Side-chain swaps in a nanobody against an Erwinia DUF4054 protein

The target is a DUF4054 domain-containing protein from Erwinia: MSNLLNINAEEIITLFRKHFPDLPENMESSVSAILVTEPPQEVNAEVTLSGQGEGHLVHCQIIEGYSNICTGKAAPPIFPLQLASTGTLSSADYALLFRETAHFYLAASLALTGILFYNAEKQQLLGIYTGSAIASDDSVSFVLAGGWHSKTLD

The starting nanobody, numbered sequentially rather than by an antibody scheme: QVQLVESGGGLVQAGGSLRLSCAASGRTSSINKVGWFRQAPGKERDIVAAINFDTGRIYYADSVKGRFTISRDNAKNTVYLQMNSLKPEDTAVYYCNAEYYSRADYGWPYSWGQGTQVTVSS

This is the structural model for those sequences.
């Protein structure tokens, strides 16, 4: 059973160091600390990319426990991309995650989709999405800016 | 941090050829992918071709497959789009853009340049 938790952490770390080599030196330990916490602190979530032309948005929607959605602007994909992922959002402190997220980094491959949520000022890792892979046979990455909102919007 | 400049457009008769250049300067080692896009009047920018620098994977839109070839010259930090058998429907402003690896370069690089006009007459 421990292999499933360790596999997810190592896969996320490998993917993100490849796509974002300049992430803080403590990224690996921060990811491990959040993903292997006992008992796990996670909620079900889904991630989509929407829009066309110049108006692409990444949405991370929590499905249970909270009504929050994170929305970030993305650069237009260089290769055509369909991104629809289901998975979990892990955090040691969801209130801090919702309040302090200023930047988030998405990387996706045939193995998984991941998002690292950071604050701006301290470069502190606030939460991690892990979920199902993309349909493309090429890995992708986005740097996103945005934040969390309550999903009471029409 | 990275600047991309398009060139090589012009007026050509149908059936003719042009080669576009996308010259990169600045922190070019952070470039992961380059894509060529085009925009006809009143239309959205659409992907035409793309190249992944890591894997060598190449994509072409169906409308240009077999006629256009994307290639890279690492020594000149330039990506080319060779356009053969041109048709009037290829008339557009052509732009290049890139995806980057570095977090410092991962701002919003969707700022498009002037592009290069391609006009194909019948």
């Amino acid at each position: 059973m421990s292999n499933l938790l360790n596999i997810n952490a190592e896969e996320i770390i490998t993917l993100f160091r490849k796509h974002f080599p300049d992430l803080p030196e403590n990224m690996e330990s921060s990811v491990s600390a959040i993903l292997v916490t006992e008992p796990p602190q996670e909620v079900n979530a889904e991630v989509t990319l929407s829009g066309q032309g110049e108006g692409h948005l990444v949405h991370c929607q929590i499905i249970e426990g909270y009504s929050n959605i994170c929305t970030g602007k993305a650069a237009p994909p260089i290769f055509p991309l369909q991104l629809a992922s289901t998975g979990t959002l892990s955090s040691a402190d969801y209130a801090l995650l919702f309040r302090e997220t200023a930047h988030f980094y998405l990387a996706a491959s045939l193995a998984l989709t991941g998002i690292l949520f950071y604050n701006a000022e301290k470069q502190q890792l606030l939460g991690i999405y892990t979920g199902s892979a993309i349909a493309s046979d090429d890995s992708v990455s986005f740097v996103l800016a945005g934040g969390w909102h309550s999903k009471t919007l029409d | 941090q990275v600047q991309l400049v398009e060139s090589g457009g012009g007026l050509v008769q149908a059936g003719g050829s042009l080669r576009l250049s996308c010259a990169a300067s600045g922190r070019t080692s952070s470039i992961n992918k380059v894509g060529w896009f085009r925009q006809a009047p009143g239309k959205e920018r659409d992907i035409v071709a793309a190249i992944n620098f890591d894997t060598g994977r190449i994509y072409y839109a169906d409308s240009v497959k077999g006629r256009f070839t994307i290639s890279r010259d690492n020594a000149k930090n330039t990506v080319y789009l060779q356009m053969n058998s041109l048709k009037p429907e290829d008339t557009a402003v052509y732009y290049c853009n890139a995806e980057y690896y570095s977090r410092a370069d991962y701002g919003w690089p969707y700022s498009w340049g002037q592009g290069t006009q391609v006009t194909v007459s019948s």

Nothing here is measured; every structure and outcome is a prediction.

What does R27K+N97S+S102F do? The binder's R27 and S102 only graze target D22, and its N97 grazes target I78. This mutant is predicted to bind far more weakly than the starting design, which remains the template, the best design so far. F102 rests against target P21, but the nanobody shifts and its R45 loses a salt bridge to target E54. No single swap can be blamed.

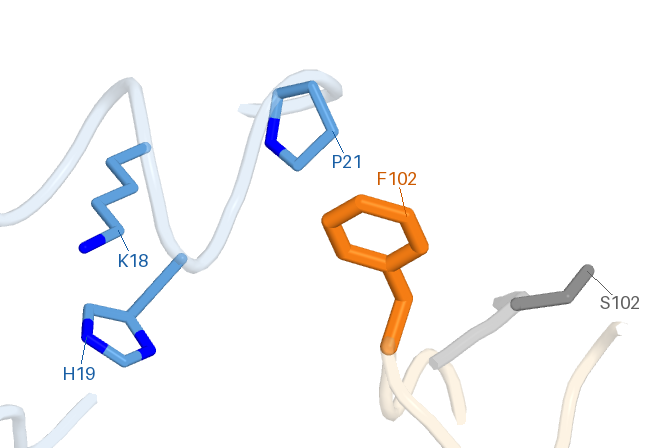
S102F near target K18, H19 and P21, with the old binder laid onto the new pose, the old side chain gray, the new orange and the target blue. The close-ups each come from a single predicted structure, whose polar contacts are dashed; some don't hold up in repeat predictions, and the text doesn't count them.

How does V34I+E99R+R103K fare? In CDR3, E99 hydrogen-bonds to target S141 and R103 brushes target D22, while V34 in CDR1 brushes target I78. Predicted binding is improved, and this becomes the template. In a shifted pose, R99 keeps the bond to the S141 backbone and also lies against target A75 and I78. Binder K103 meets target D22, and binder K33 gains a salt bridge to target D138, though salt bridges to target E54 and D137 go. Arginine's long stem and polar tip may suit this partly greasy spot, but the swaps share the credit.

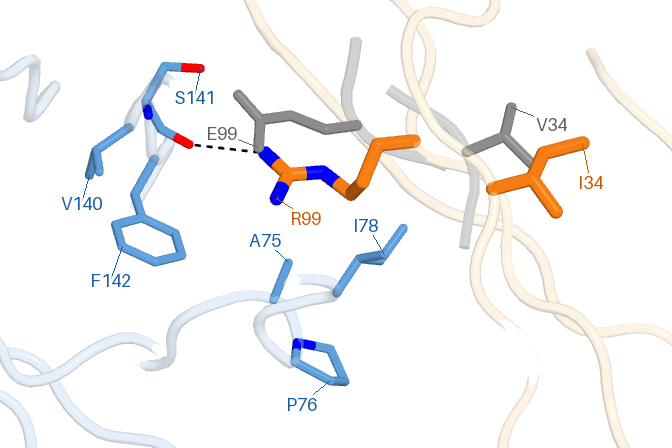
E99R and V34I with target A75, I78 and S141.

What about K33V+R99F+K103H? It replaces the binder side chains that meet target D138, S141 and D22; K33 also bonds to the backbone of target S139. The mutant is far less likely to bind, by the model, and has no reliable placement. One plausible reason is that valine and phenylalanine side chains cannot supply those polar bonds.

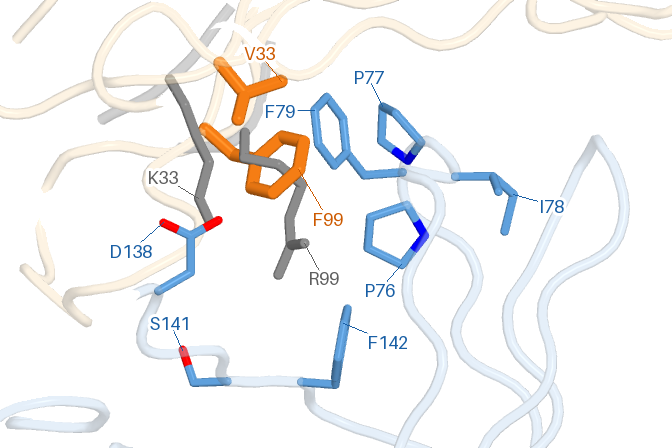
R99F and K33V with target I78, D138 and S141.

How does CDR2 respond to I51V+N52K+R57H? I51 skims target F79, N52 leans on that ring and hydrogen-bonds to target D138, and R57 bonds to the backbone of target D137. Predicted binding is greatly reduced, with no trustworthy pose. Lysine might seem a natural partner for nearby aspartates, but the shorter asparagine may fit the geometry better.

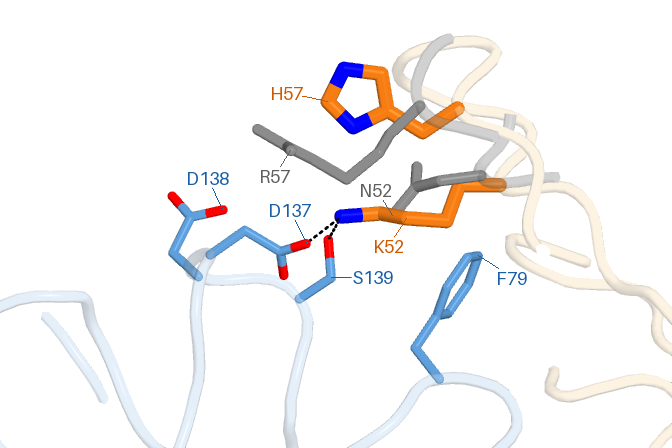
N52K and R57H with target F79, D137 and D138.

What happens with I51K+Y101W+K103I? Binder I51 is at the edge of target F79, Y101 sits on target P21 and hydrogen-bonds to target D22, and K103 touches that same aspartate. The swaps are predicted to impair binding severely. The complex is too uncertain to read, but losing both a hydroxyl and a positive charge beside D22 could explain the result.

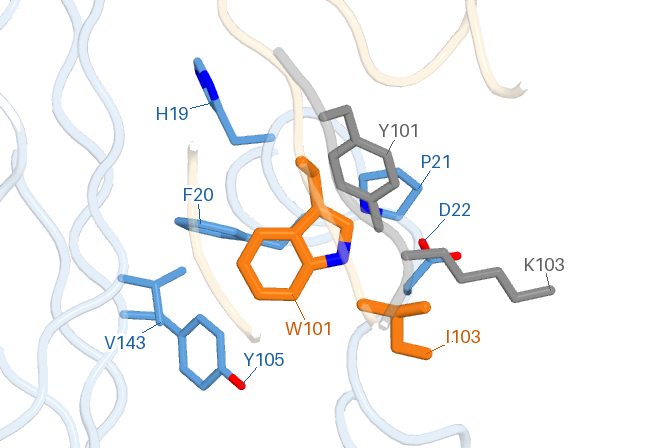
Y101W and K103I with target F20, P21 and D22.

Does A50P alone make a difference? This CDR2 alanine lies against target I78 and F79. The mutant is predicted to bind more tightly and becomes the template. Proline keeps both contacts, and the binder's framework I47 now reaches target I78, F79 and P80, although K33 gives up some packing. The compact ring probably lets this face settle better around the hydrophobic target loop.

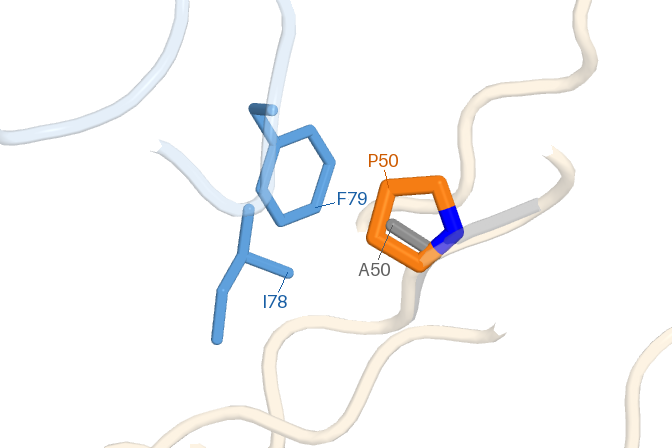
A50P with target I78 and F79.

Where does Y101R+K103P+Y106S lead? All three CDR3 residues touch target D22, and Y106 also meets target Y105 and K122. By the model, the mutant is much less likely to bind, and no clear pose emerges. Losing the hydrogen bonds of Y101 may matter, though the other swaps could contribute.

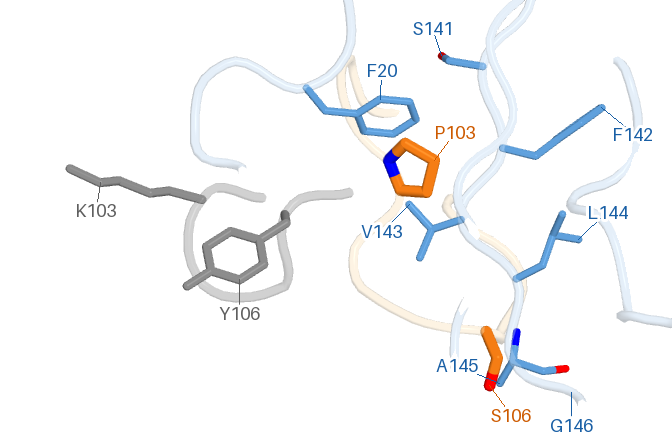
Y106S and K103P, laid onto the earlier pose, with target F20, S141 and V143.

And I34L+Y101S+G107Y? Y101 holds target P21 and D22, whereas I34 hardly reaches target I78 and G107 only skirts target F20 and V143. Predicted binding is sharply reduced, leaving the pose in doubt. Serine is probably too short to stand in for tyrosine, and a ring in place of glycine may crowd CDR3.

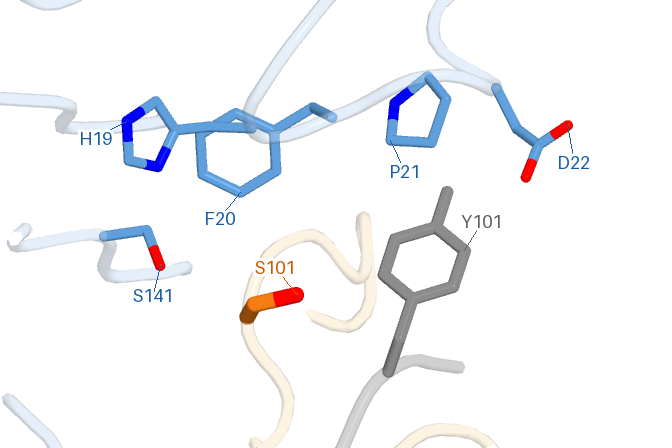
Y101S, laid onto the earlier pose, with target F20, P21 and D22.

What comes of Y59H+Y106W+G107S? Y59 in CDR2 covers target F79 and P80, Y106 meets target D22, Y105 and K122, and G107 makes little contact. This mutant is predicted to bind much more weakly and cannot be placed with confidence. Histidine may offer too little hydrophobic surface, or CDR3 may need glycine's flexibility.

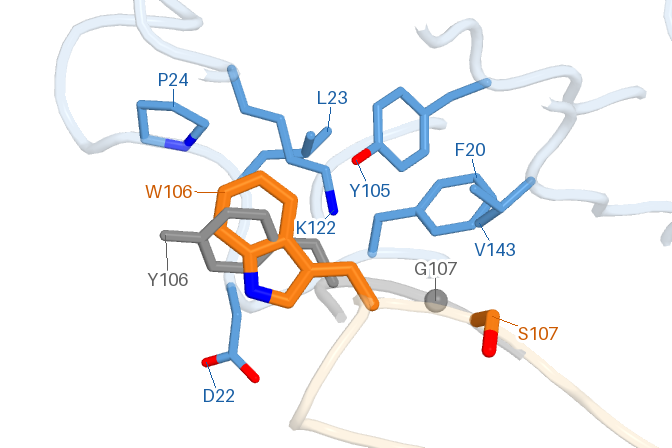
Y106W and G107S with target D22, Y105 and K122.

What does G35R do on its own? This CDR1 glycine only just reaches target I78. Predicted binding is greatly reduced, and no dependable complex emerges. The likely reason is crowding: glycine may leave room for the target loop that an arginine would fill.

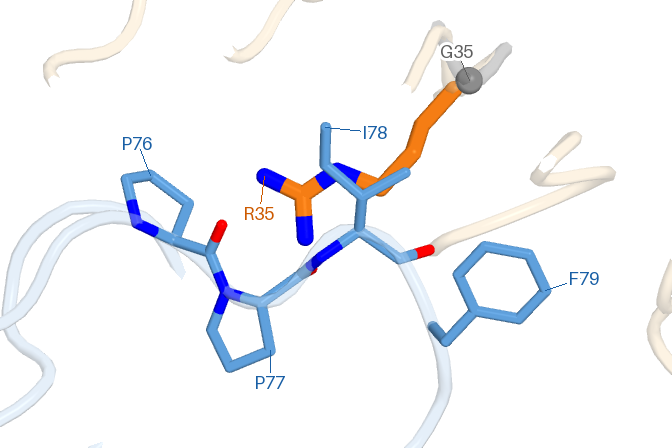
G35R, laid onto the earlier pose, with target P77, I78 and F79.

How about Y59W+A98V+Y106A? It changes the binder tyrosines facing target F79 and K122, plus a CDR3 alanine that grazes target I78. The combination is predicted to improve binding and becomes the template. W59 still covers target F79 and P80, while A106 keeps only target D22, with which binder K103 now forms a salt bridge. A broader ring may suit the hydrophobic loop, and trimming residue 106 may free room around D22, but neither effect is isolated.

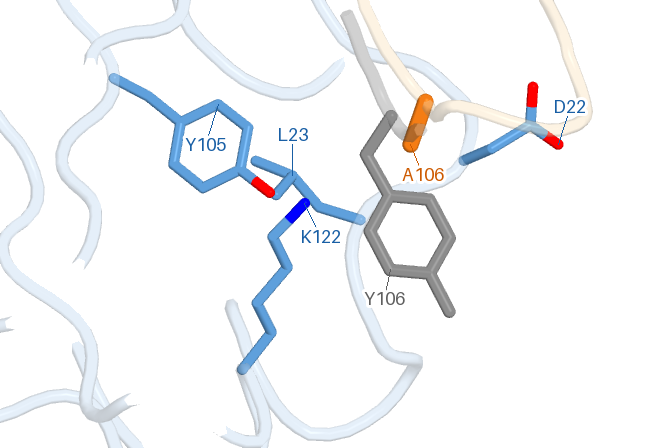
Y106A with target D22, Y105 and K122.

What follows from W59Y+R99Y+K103P? W59 covers target F79 and P80, R99 spans target A75, I78 and S141, and K103 pairs with target D22. The mutant is predicted to bind more weakly. Y59 keeps the same partners, but Y99 bonds to the backbone of target A75 and P76 instead of S141, and P103 scarcely reaches D22. The lost salt bridge is a plausible cost, though any of the swaps could contribute.

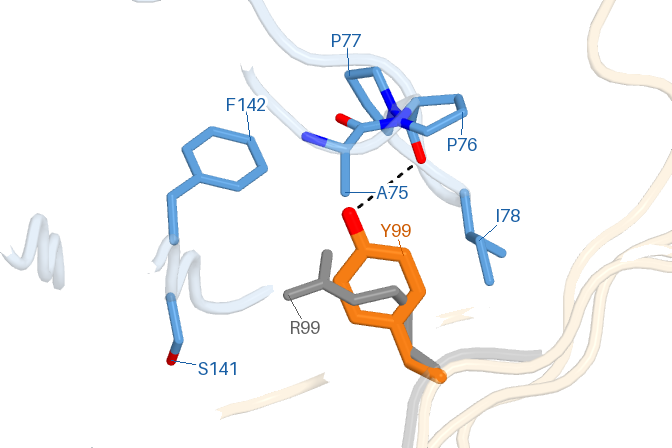
R99Y with target A75, P76, I78 and S141.

How does K33I fare? This CDR1 lysine lies along target I78 and F79, forms a salt bridge with D138 and bonds to the S139 backbone. The swap is predicted to impair binding severely. Isoleucine keeps the hydrophobic contacts but makes neither polar bond, and binder R99 slips off target A75 and I78. The position appears to need lysine's charged tip as well as its greasy stem.

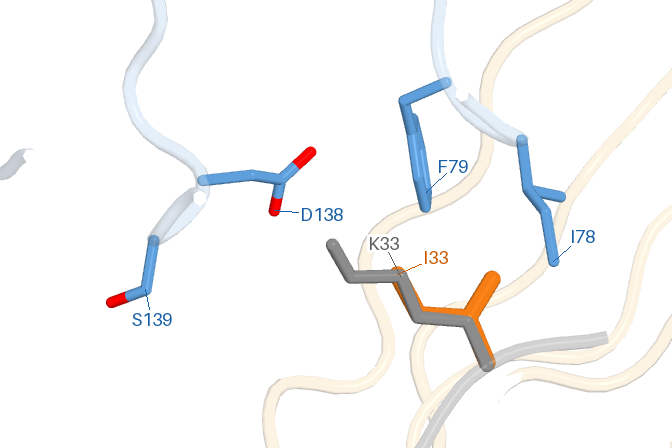
K33I with target I78, F79, D138 and S139.

And P50V? The proline nestles against target I78 and F79. This mutant is far less likely to bind, by the model, and its pose is too uncertain for contacts to explain why. Since alanine and proline both fit here, branched valine may simply be the wrong shape.

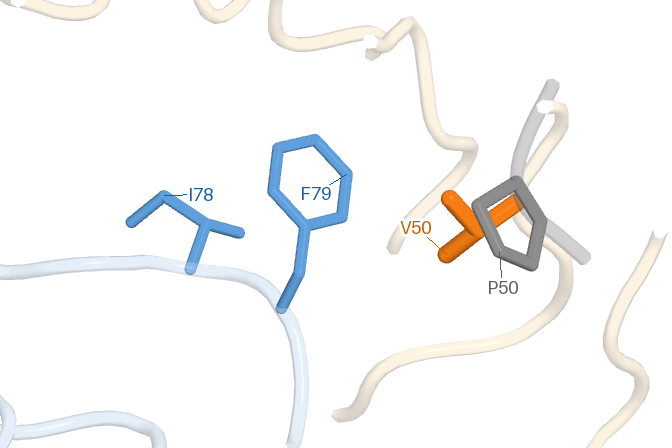
P50V with target I78 and F79.

What happens with K33L+A106M+W108L? K33 bonds to target D138 and S139, A106 touches target D22, and W108 rests on target F20 and S141 while bonding to the H19 backbone. Predicted binding is sharply reduced, with no reliable placement. Neither leucine side chain can hydrogen-bond, and K33I suggests that losing the lysine could be enough by itself.

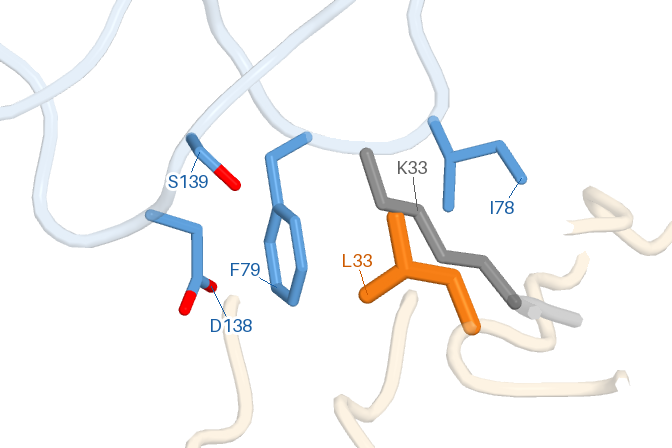
K33L with target I78, F79, D138 and S139.

What does R99K do? The arginine lies against target A75 and I78 and bonds to the backbone of target S141. The mutant is predicted to bind far more weakly, and its position on the target is unclear. Positive charge alone seems insufficient; arginine's reach and flat, hydrogen-bonding tip probably matter.

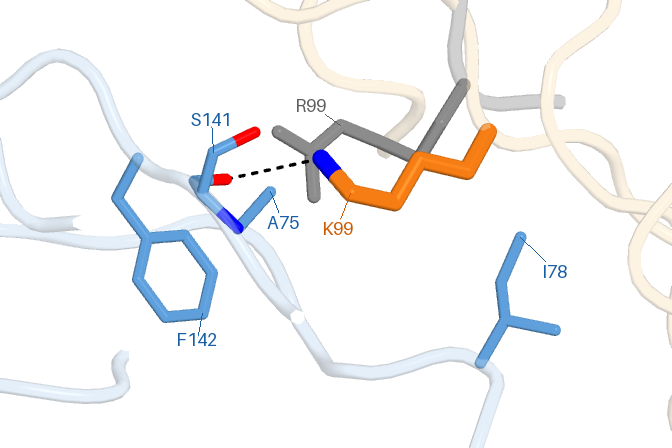
R99K with target A75, I78 and S141.

The best design carries V34I+A50P+Y59W+A98V+E99R+R103K+Y106A, has a confidently modelled interface and is predicted to bind far more tightly than the start: QVQLVESGGGLVQAGGSLRLSCAASGRTSSINKIGWFRQAPGKERDIVAPINFDTGRIWYADSVKGRFTISRDNAKNTVYLQMNSLKPEDTAVYYCNVRYYSKADAGWPYSWGQGTQVTVSS

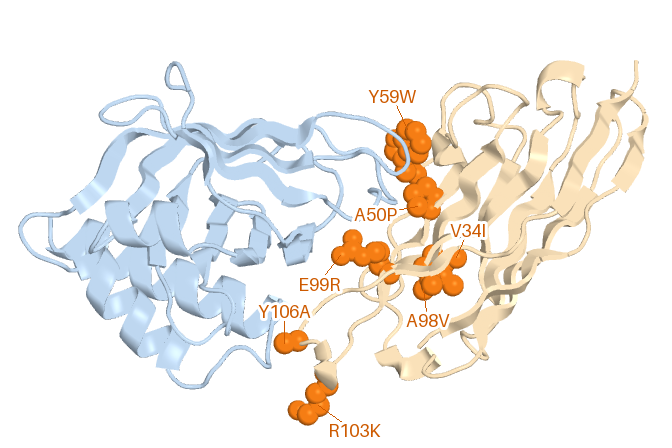
The whole final complex, with the target pale blue, the binder pale orange and the side chains that differ from the start as orange spheres.

The predictions favor a binder that wraps the target's hydrophobic I78, F79 and P80 loop, using F37 and I47 from the framework, a compact proline at 50 and a large aromatic ring at 59. Around that core they favor side chains that both pack and make polar bonds: lysine at 33 and asparagine at 52 for target D138, arginine at 57 for target D137, and arginine at 99 for target S141. In CDR3, Y101 and K103 hold target D22, and W108 engages target H19 and F20, though these positions change only alongside others. The clearest things to avoid are a purely hydrophobic residue at 33, a bulky charged one at 35, branched valine at 50 and lysine as a stand-in for arginine at 99.